The target is an ArsR family transcriptional regulator from Shewanella.

Target sequence: MKATTAQIQTQAQAQTHTQSQQRLNNRAALLKALAHPTRLWLVEQLEHQERCVCELTDGVDADISTVSKHLALLRQAGIVASRRVGKQIYYRLETPCLLGMLSCIETALAQSPGCCAKSLAAKTDKAKAIQSVR

Starting nanobody, numbered sequentially along its chain: DVQLVESGGGVVQPGGSLRLSCVASGYIDSSYLMGWYRQAPGKEREKVAHIEDEEFIYYADSAKGRFTISRDESKNTVYLQMNSLRPEDTAAYYCRARDLRRRISYWGQGTLVTVSS

Structure prediction before any mutation:
Amino acid sequence: MKATTAQIQTQAQAQTHTQSQQRLNNRAALLKALAHPTRLWLVEQLEHQERCVCELTDGVDADISTVSKHLALLRQAGIVASRRVGKQIYYRLETPCLLGMLSCIETALAQSPGCCAKSLAAKTDKAKAIQSVR
Amino acid sequence: DVQLVESGGGVVQPGGSLRLSCVASGYIDSSYLMGWYRQAPGKEREKVAHIEDEEFIYYADSAKGRFTISRDESKNTVYLQMNSLRPEDTAAYYCRARDLRRRISYWGQGTLVTVSS
């Protein structure tokens, strides 16, 4: 017995809807992991090289447990990965484009010419007028 | 600069309670690690508790179950509620504000807690 065309379309729509909800939940979890000044600072420290907790805390014991908890949250979200080297645990950034994305958003909020075609066009016309006078 | 002023110390009988307060002057935000340390005569200074926010709280083993750290950002104040006090809790208690990003610590002058009959 074959499923009807309507049954097949309904099942496909339900699967697509579930995948869309999962994607939104995953995106929200990613953003929640970044929503803390300390975690954003840690991402910046890992931008160009992997580091151990001792390097991130300058060896200060009072900072180690707090920084390690923040790194665990970033790792659970997939933003950083860790590896053991001897007795040390090193962290690396798995999503290097994150900082570029934040910069783009910040630029747009400051009336970025690159993120608004209408605003960019208006600013470009204004800049050309200024240059021709000078 | 951050300046810290502790208060709430005093003399209390074993089993009693005290609430320490630490008022910060200057700007602090949620990325500051606020903490309480203590130093008994002849001993090294030790961490008692710290808090970044309600999700990031640490207690030393000696404090778990008896002490509660809390933070009121609107008042720039950190509290240590100390219950079931014991003579071994006798110490000078110091407030610390740690700027994790700048790696700078600020300390208060301390408040004395004495637990004795």
């Amino acid at each position: 017995m074959k499923a009807t065309t309507a049954q097949i379309q309904t099942q496909a729509q339900a699967q697509t809807h579930t995948q869309s909800q999962q994607r939104l939940n995953n995106r929200a979890a990613l953003l929640k992991a970044l929503a803390h000044p300390t975690r954003l600072w840690l991402v910046e420290q890992l931008e160009h090289q992997e580091r151990c907790v001792c390097e991130l805390t300058d060896g200060v014991d009072a900072d180690i447990s707090t920084v390690s908890k923040h790194l665990a949250l970033l790792r659970q979200a997939g933003i950083v990965a860790s590896r053991r080297v001897g007795k040390q645990i090193y962290y690396r950034l798995e999503t290097p484009c994150l900082l570029g994305m934040l910069s783009c958003i910040e630029t747009a909020l400051a009336q970025s010419p690159g993120c608004c075609a209408k605003s960019l066009a208006a600013k470009t016309d204004k800049a050309k007028a200024i240059q021709s006078v000078r | 600069d951050v300046q810290l002023v502790e208060s709430g110390g005093g003399v209390v009988q074993p089993g009693g309670s005290l609430r320490l307060s630490c008022v910060a002057s200057g700007y602090i935000d949620s990325s500051y690690l606020m903490g309480w340390y203590r130093q008994a005569p002849g001993k090294e200074r030790e961490k008692v508790a710290h808090i970044e926010d309600e999700e990031f709280i640490y207690y030393a083993d000696s404090a778990k179950g008896r002490f509660t750290i809390s933070r009121d950002e609107s008042k720039n104040t950190v509290y240590l509620q100390m219950n079931s006090l014991r003579p071994e809790d006798t110490a000078a208690y110091y407030c610390r504000a740690r700027d994790l990003r700048r790696r700078i610590s600020y300390w208060g002058q301390g408040t004395l807690v004495t637990v004795s009959s």

All structures and binding effects here are computed, not measured.

Q: How would methionine in place of the binder's Leu33, tyrosine in place of Phe56 and glycine in place of Arg103 change engagement with the target?

A: They weaken predicted engagement, so the starting design remains the reference, our best so far. In CDR1, Leu33 only grazes the target, while Phe56 in CDR2 rests against target Lys69, His70 and Leu73. Arg103 in CDR3 forms a salt bridge with target Asp58, which glycine cannot make. The variant has no reliable pose, and no single substitution can be blamed.

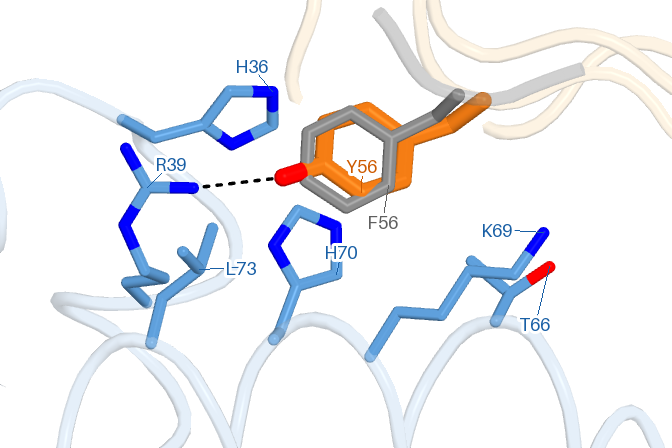
Tyrosine (orange) in place of Phe56 (gray), with target residues including Lys69, His70 and Leu73 in blue. These views use one predicted model apiece and draw its polar contacts as dashes; the description keeps to bonds found in a majority of the models.

Q: What's valine in place of Ile57, in CDR2, likely to do to binding?

A: Likely nothing: the prediction is about the same, and the reference stays. Ile57 only brushes target Lys69, so trimming a carbon plausibly costs little, though the variant's placement is uncertain.

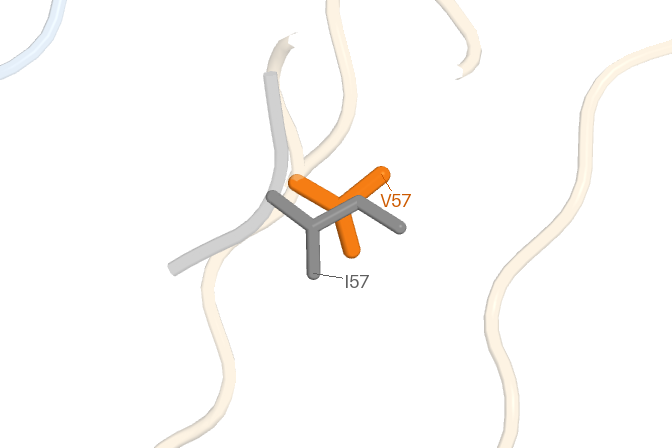
Valine in place of Ile57, with no target residue near enough to draw.

Q: Is the variant with glutamine in place of the binder's Arg103 going to bind worse, or better?

A: Worse, by prediction. Arg103 pairs with target Asp58 and hydrogen bonds to the backbone of target Glu55 and Leu56. The shorter, neutral glutamine probably cannot replace those interactions in this pose.

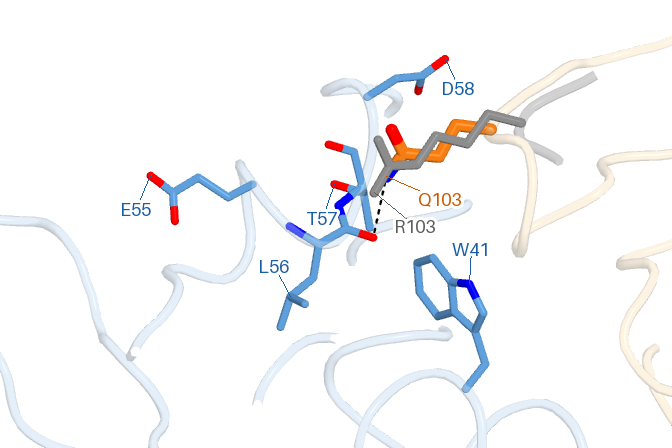
Glutamine in place of Arg103, near target Glu55, Leu56 and Asp58.

Q: Could you tell me whether phenylalanine in place of Arg98, in CDR3, improves affinity?

A: No, predicted affinity drops. Arg98 forms a salt bridge with target Asp63. No dependable pose emerges, but an uncharged ring seems a poor exchange while this position faces that carboxylate.

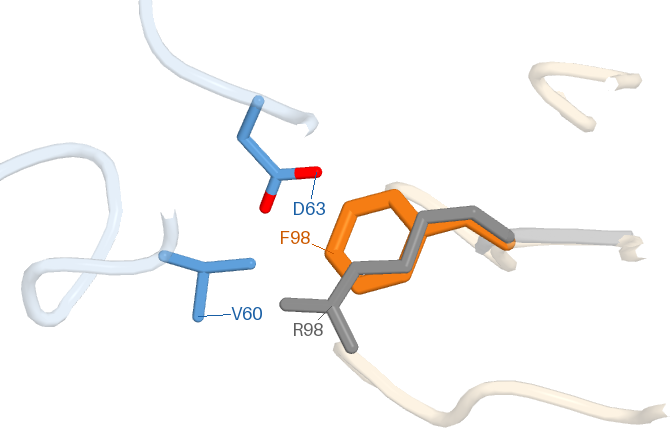
Phenylalanine in place of Arg98, overlaid on the reference pose beside target Val60 and Asp63.

Q: Consider glutamate in place of the binder's Ser30, tyrosine in place of Arg101 and aspartate in place of Ser105. Do they raise, lower or preserve binding?

A: They lower predicted binding. Ser30 in CDR1 skims target His36 and Pro37. In CDR3, Arg101 lies against target Trp41 and Ser105 has no lasting contact. All three substitutions make the binder more negative, which may suit the site's aspartates poorly, but no trustworthy pose confirms this.

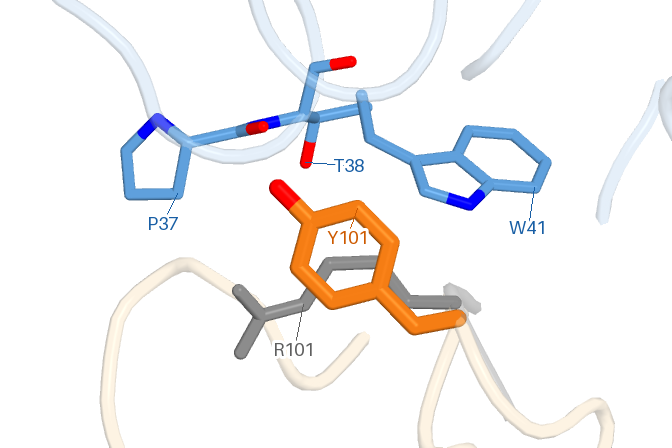
Tyrosine in place of Arg101, overlaid on the reference pose beside target Pro37, Thr38 and Trp41.

Q: How would arginine in place of the binder's Ser30, isoleucine in place of Leu33 and tryptophan in place of Tyr58 change engagement?

A: They strengthen predicted engagement, and all three enter the reference. Arg30 settles against target Pro37, and Ile33 lightly touches target Thr38 and Val60. Where Tyr58 in CDR2 had no steady partner, Trp58 packs against target Asp63 and hydrogen bonds to it, as its broad ring and NH group allow.

The pose also shifts. The binder's His50 now bonds to the backbone of target Asp63 instead of to Thr66, framework Lys47 leaves target Ala62, and Arg98 moves from target Asp63 to Gly59 and Asp61. The credit belongs to the substitutions as a group.

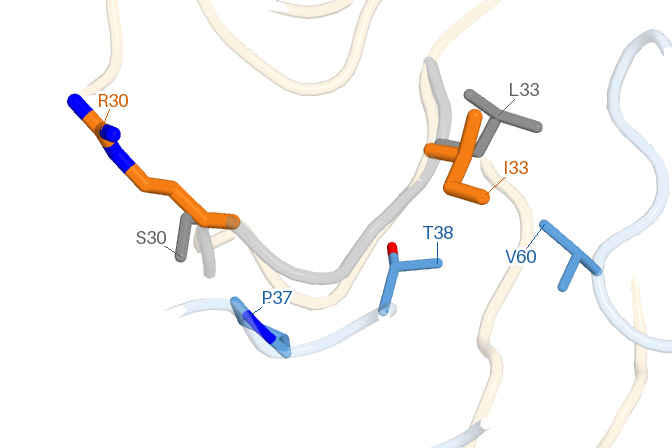
Isoleucine in place of Leu33 and arginine in place of Ser30, near target Pro37, Thr38 and Val60, with the old binder overlaid on the new pose.

Q: What are glutamate in place of the binder's Asp53, isoleucine in place of Arg98 and tyrosine in place of Leu100 likely to do?

A: Diminish binding greatly, the prediction says, with no clear pose. Asp53 in CDR2 hydrogen bonds to target His36, and Arg98 to the backbone of target Gly59. Leu100 in CDR3 nestles among target Thr38, Trp41 and Val60. Tyrosine may crowd that spot, but this round cannot separate the causes.

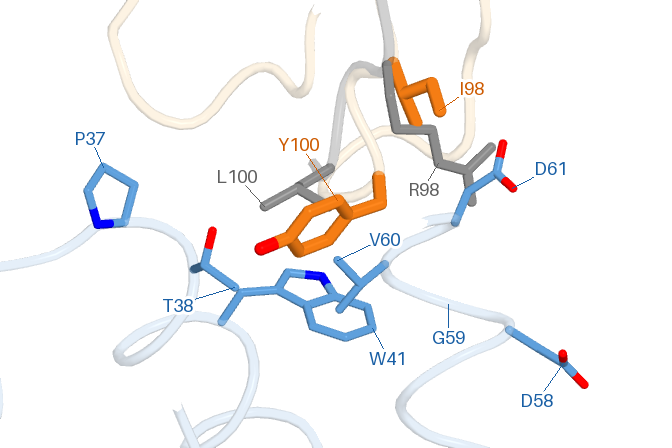
Tyrosine in place of Leu100 and isoleucine in place of Arg98, overlaid on the reference pose near target Thr38, Trp41, Val60 and Asp61.

Q: Is a binder with tyrosine in place of Asp53 and glutamate in place of both Arg96 and Leu100 going to bind worse, or better?

A: It is predicted to bind far worse. Arg96 in CDR3 forms a salt bridge with target Asp61, so reversing its charge could bring repulsion. Glutamate at 100 would also put charge against a largely nonpolar patch. Without a settled pose, both remain inferences.

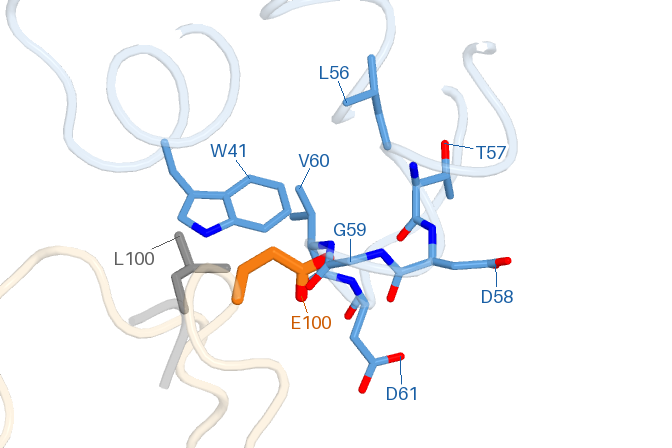
Glutamate in place of Leu100, overlaid on the reference pose near target Trp41, Val60 and Asp61.

Q: Can you tell me whether leucine in place of the binder's Ile33, tyrosine in place of His50 and threonine in place of Glu52 improve affinity?

A: No, computed affinity drops sharply. In CDR2, His50 sits against target Ala62 and Thr66, while Glu52 hydrogen bonds to target Thr38 and His70. Tyrosine may be too bulky and threonine too short, though the variant cannot be placed reliably.

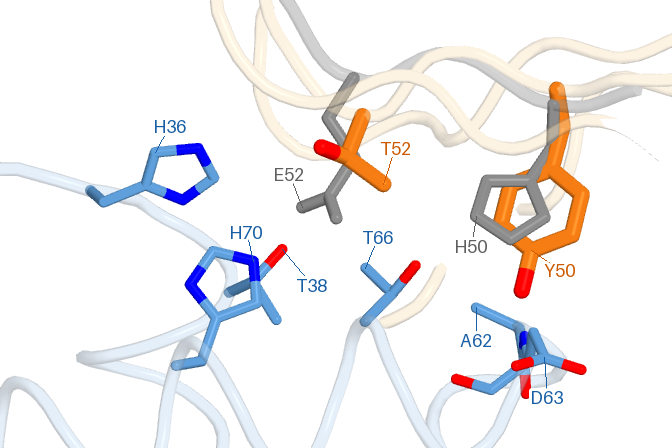
Tyrosine in place of His50 and threonine in place of Glu52, overlaid on the reference pose near target Thr38, Ala62, Thr66 and His70.

Q: Consider tryptophan in place of the binder's Arg103. Does it raise, lower or preserve binding?

A: It lowers predicted binding steeply. Since the shift, Arg103 lies against target Trp41 and hydrogen bonds to target Gln45. A rigid double ring probably cannot fit as the flexible, polar-tipped chain does.

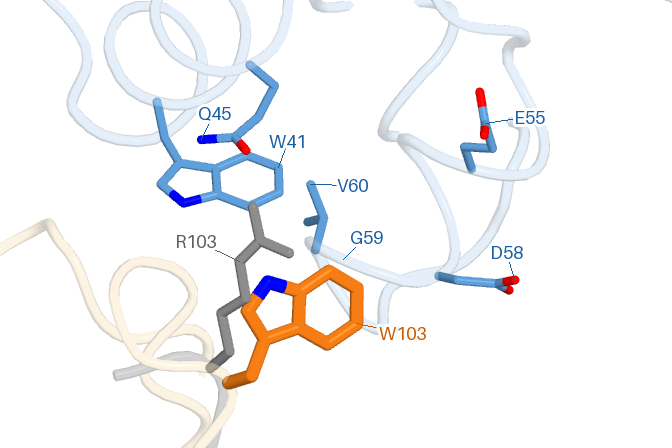
Tryptophan in place of Arg103, overlaid on the reference pose near target Trp41 and Gln45.

Q: How would phenylalanine in place of Arg98 change the present reference's engagement?

A: It strengthens modelled engagement and is carried forward. Phe98 gives up the hydrogen bond to target Gly59 but packs against target Val60 as well as Asp61. The binder's Ile33 and Tyr37 also gain contact with Asp61, although Leu100 loses its backbone bond to target Trp41. This same substitution lost earlier. The likely difference is that it now sacrifices no salt bridge and finds a nonpolar partner.

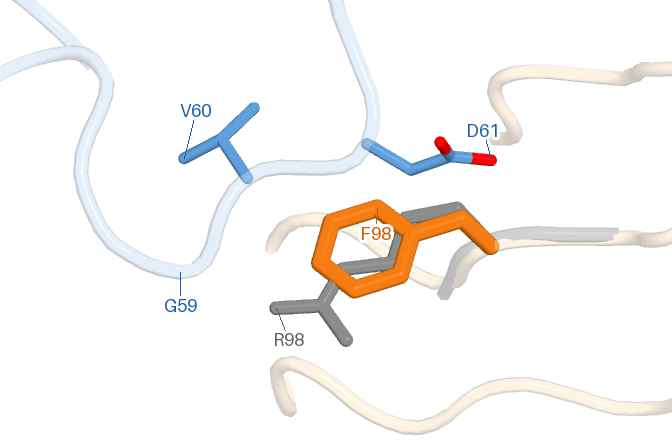
Phenylalanine in place of Arg98, near target Gly59, Val60 and Asp61, with the old binder overlaid on the new pose.

Q: What's lysine in place of the binder's Ile33 likely to do?

A: Likely diminish binding, with a large predicted loss. Ile33 touches target Asp61, so one might expect lysine to form a salt bridge, yet no convincing pose appears. Compact nonpolar packing may matter more here than opposite charge.

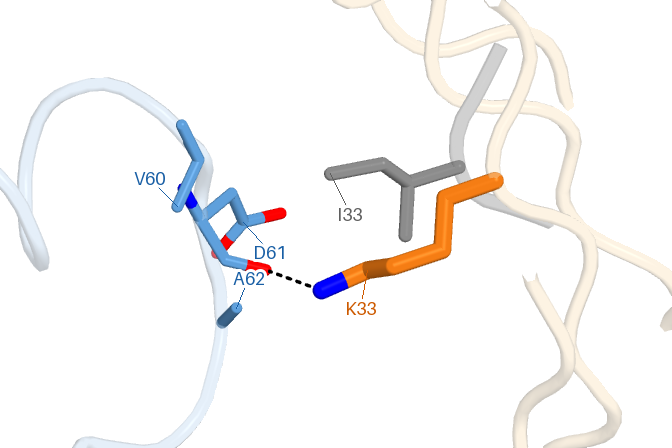
Lysine in place of Ile33, near target Val60, Asp61 and Ala62.

Q: Is the variant with arginine in place of the binder's Leu100 going to bind worse, or better?

A: Far worse, as modelled. Arg100 keeps contact with target Trp41 but loses Thr38 and Val60, and the binder's His50 and Ile33 contacts are disturbed too. A long, charged chain apparently cannot fill the patch as leucine does.

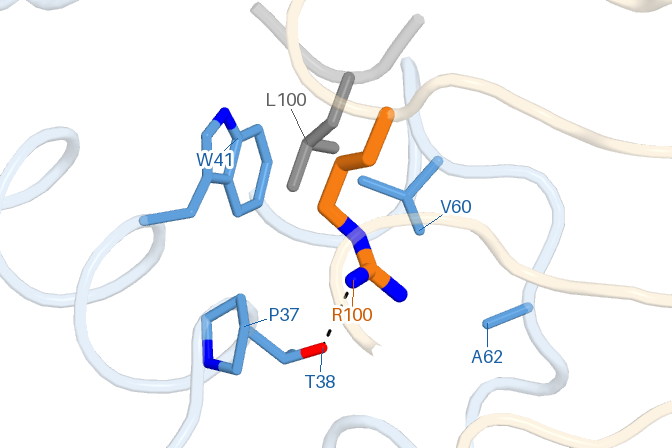
Arginine in place of Leu100, near target Thr38, Trp41 and Val60.

Q: Would you tell me whether tyrosine in place of the binder's Asp53 improves affinity on its own?

A: No, predicted affinity falls heavily, and the pose becomes uncertain. The short carboxylate hydrogen bonds to target His36, a geometry that a large phenol probably cannot reproduce.

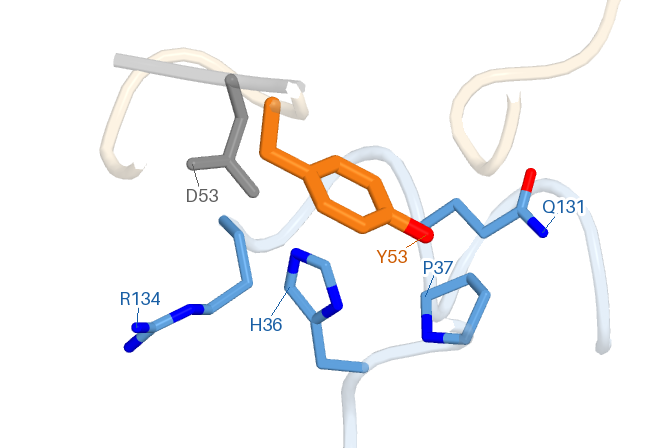
Tyrosine in place of Asp53, overlaid on the reference pose near target His36 and Pro37.

Q: Consider valine in place of the binder's Ile33. Does it raise, lower or preserve binding?

A: It lowers computed binding greatly. Valine may fall short of target Asp61, but the known contacts do not explain so large a loss from one carbon.

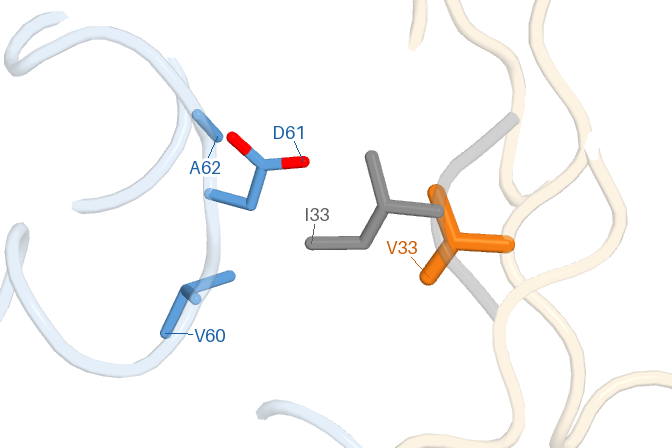
Valine in place of Ile33, near target Val60, Asp61 and Ala62.

Q: How would phenylalanine in place of the binder's Tyr32, glutamine in place of Arg103 and alanine in place of Ser105 change engagement?

A: They strengthen predicted engagement, and all are kept. Arg103 by now only leans on target Trp41, whereas Gln103 hydrogen bonds to the backbone of target Gly59. Unlike in its earlier round, glutamine displaces no salt bridge. Meanwhile the binder's Ile33 moves from target Asp61 to Val60, and Arg30 loses its hold near target Pro37. Positions 32 in CDR1 and 105 have no steady contact before or after, but may act indirectly, so glutamine cannot take sole credit.

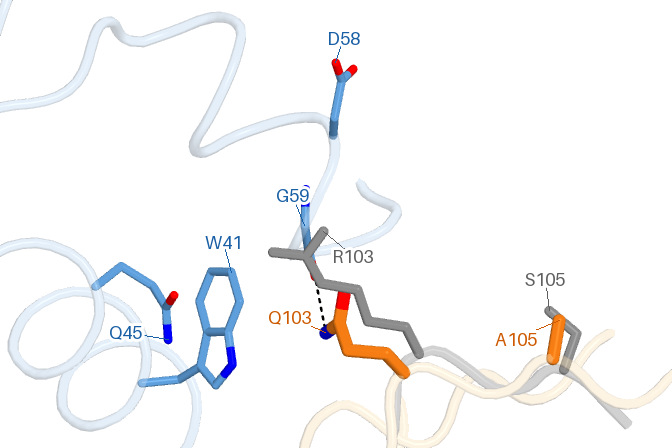
Glutamine in place of Arg103 and alanine in place of Ser105, with target Trp41, Gln45, Asp58 and Gly59.

This design is the best overall, predicted to bind far better than the start, with moderate confidence in its interface.

Final sequence: DVQLVESGGGVVQPGGSLRLSCVASGYIDRSFIMGWYRQAPGKEREKVAHIEDEEFIWYADSAKGRFTISRDESKNTVYLQMNSLRPEDTAAYYCRAFDLRRQIAYWGQGTLVTVSS

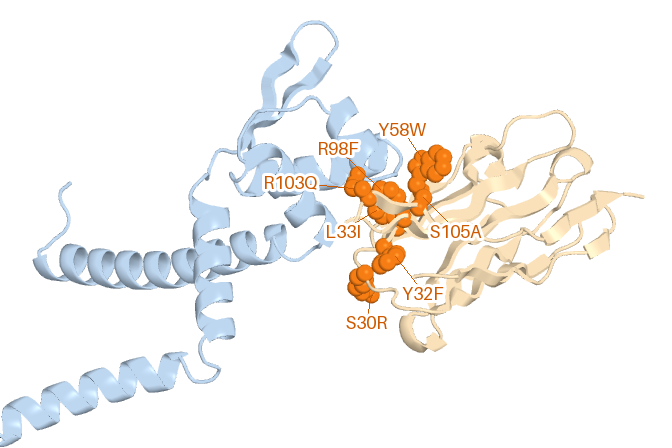
The final complex, with the target pale blue, the binder pale orange and side chains that differ from the start as orange spheres.

The predictions favor nonpolar side chains around target Thr38, Trp41 and Val60, supplied by the binder's Ile33, Phe98 and Leu100. Beside these, Arg96 offers a positive charge to target Asp61, Gln103 an amide to the backbone of target Gly59, and Trp58 an aromatic hydrogen bond donor to target Asp63. The favored CDR2 also keeps His50 against target Ala62 and Thr66, acidic Glu52 and Asp53 by target His70 and His36, and Phe56 against target Lys69 and His70, although many of these positions were varied only in groups.

The predictions disfavor lysine or valine at binder position 33, charge at 100, tyrosine at 53 and tryptophan at 103. They also make context matter: phenylalanine at 98 and glutamine at 103 appear in improved designs only once the arginines they replace no longer hold salt bridges.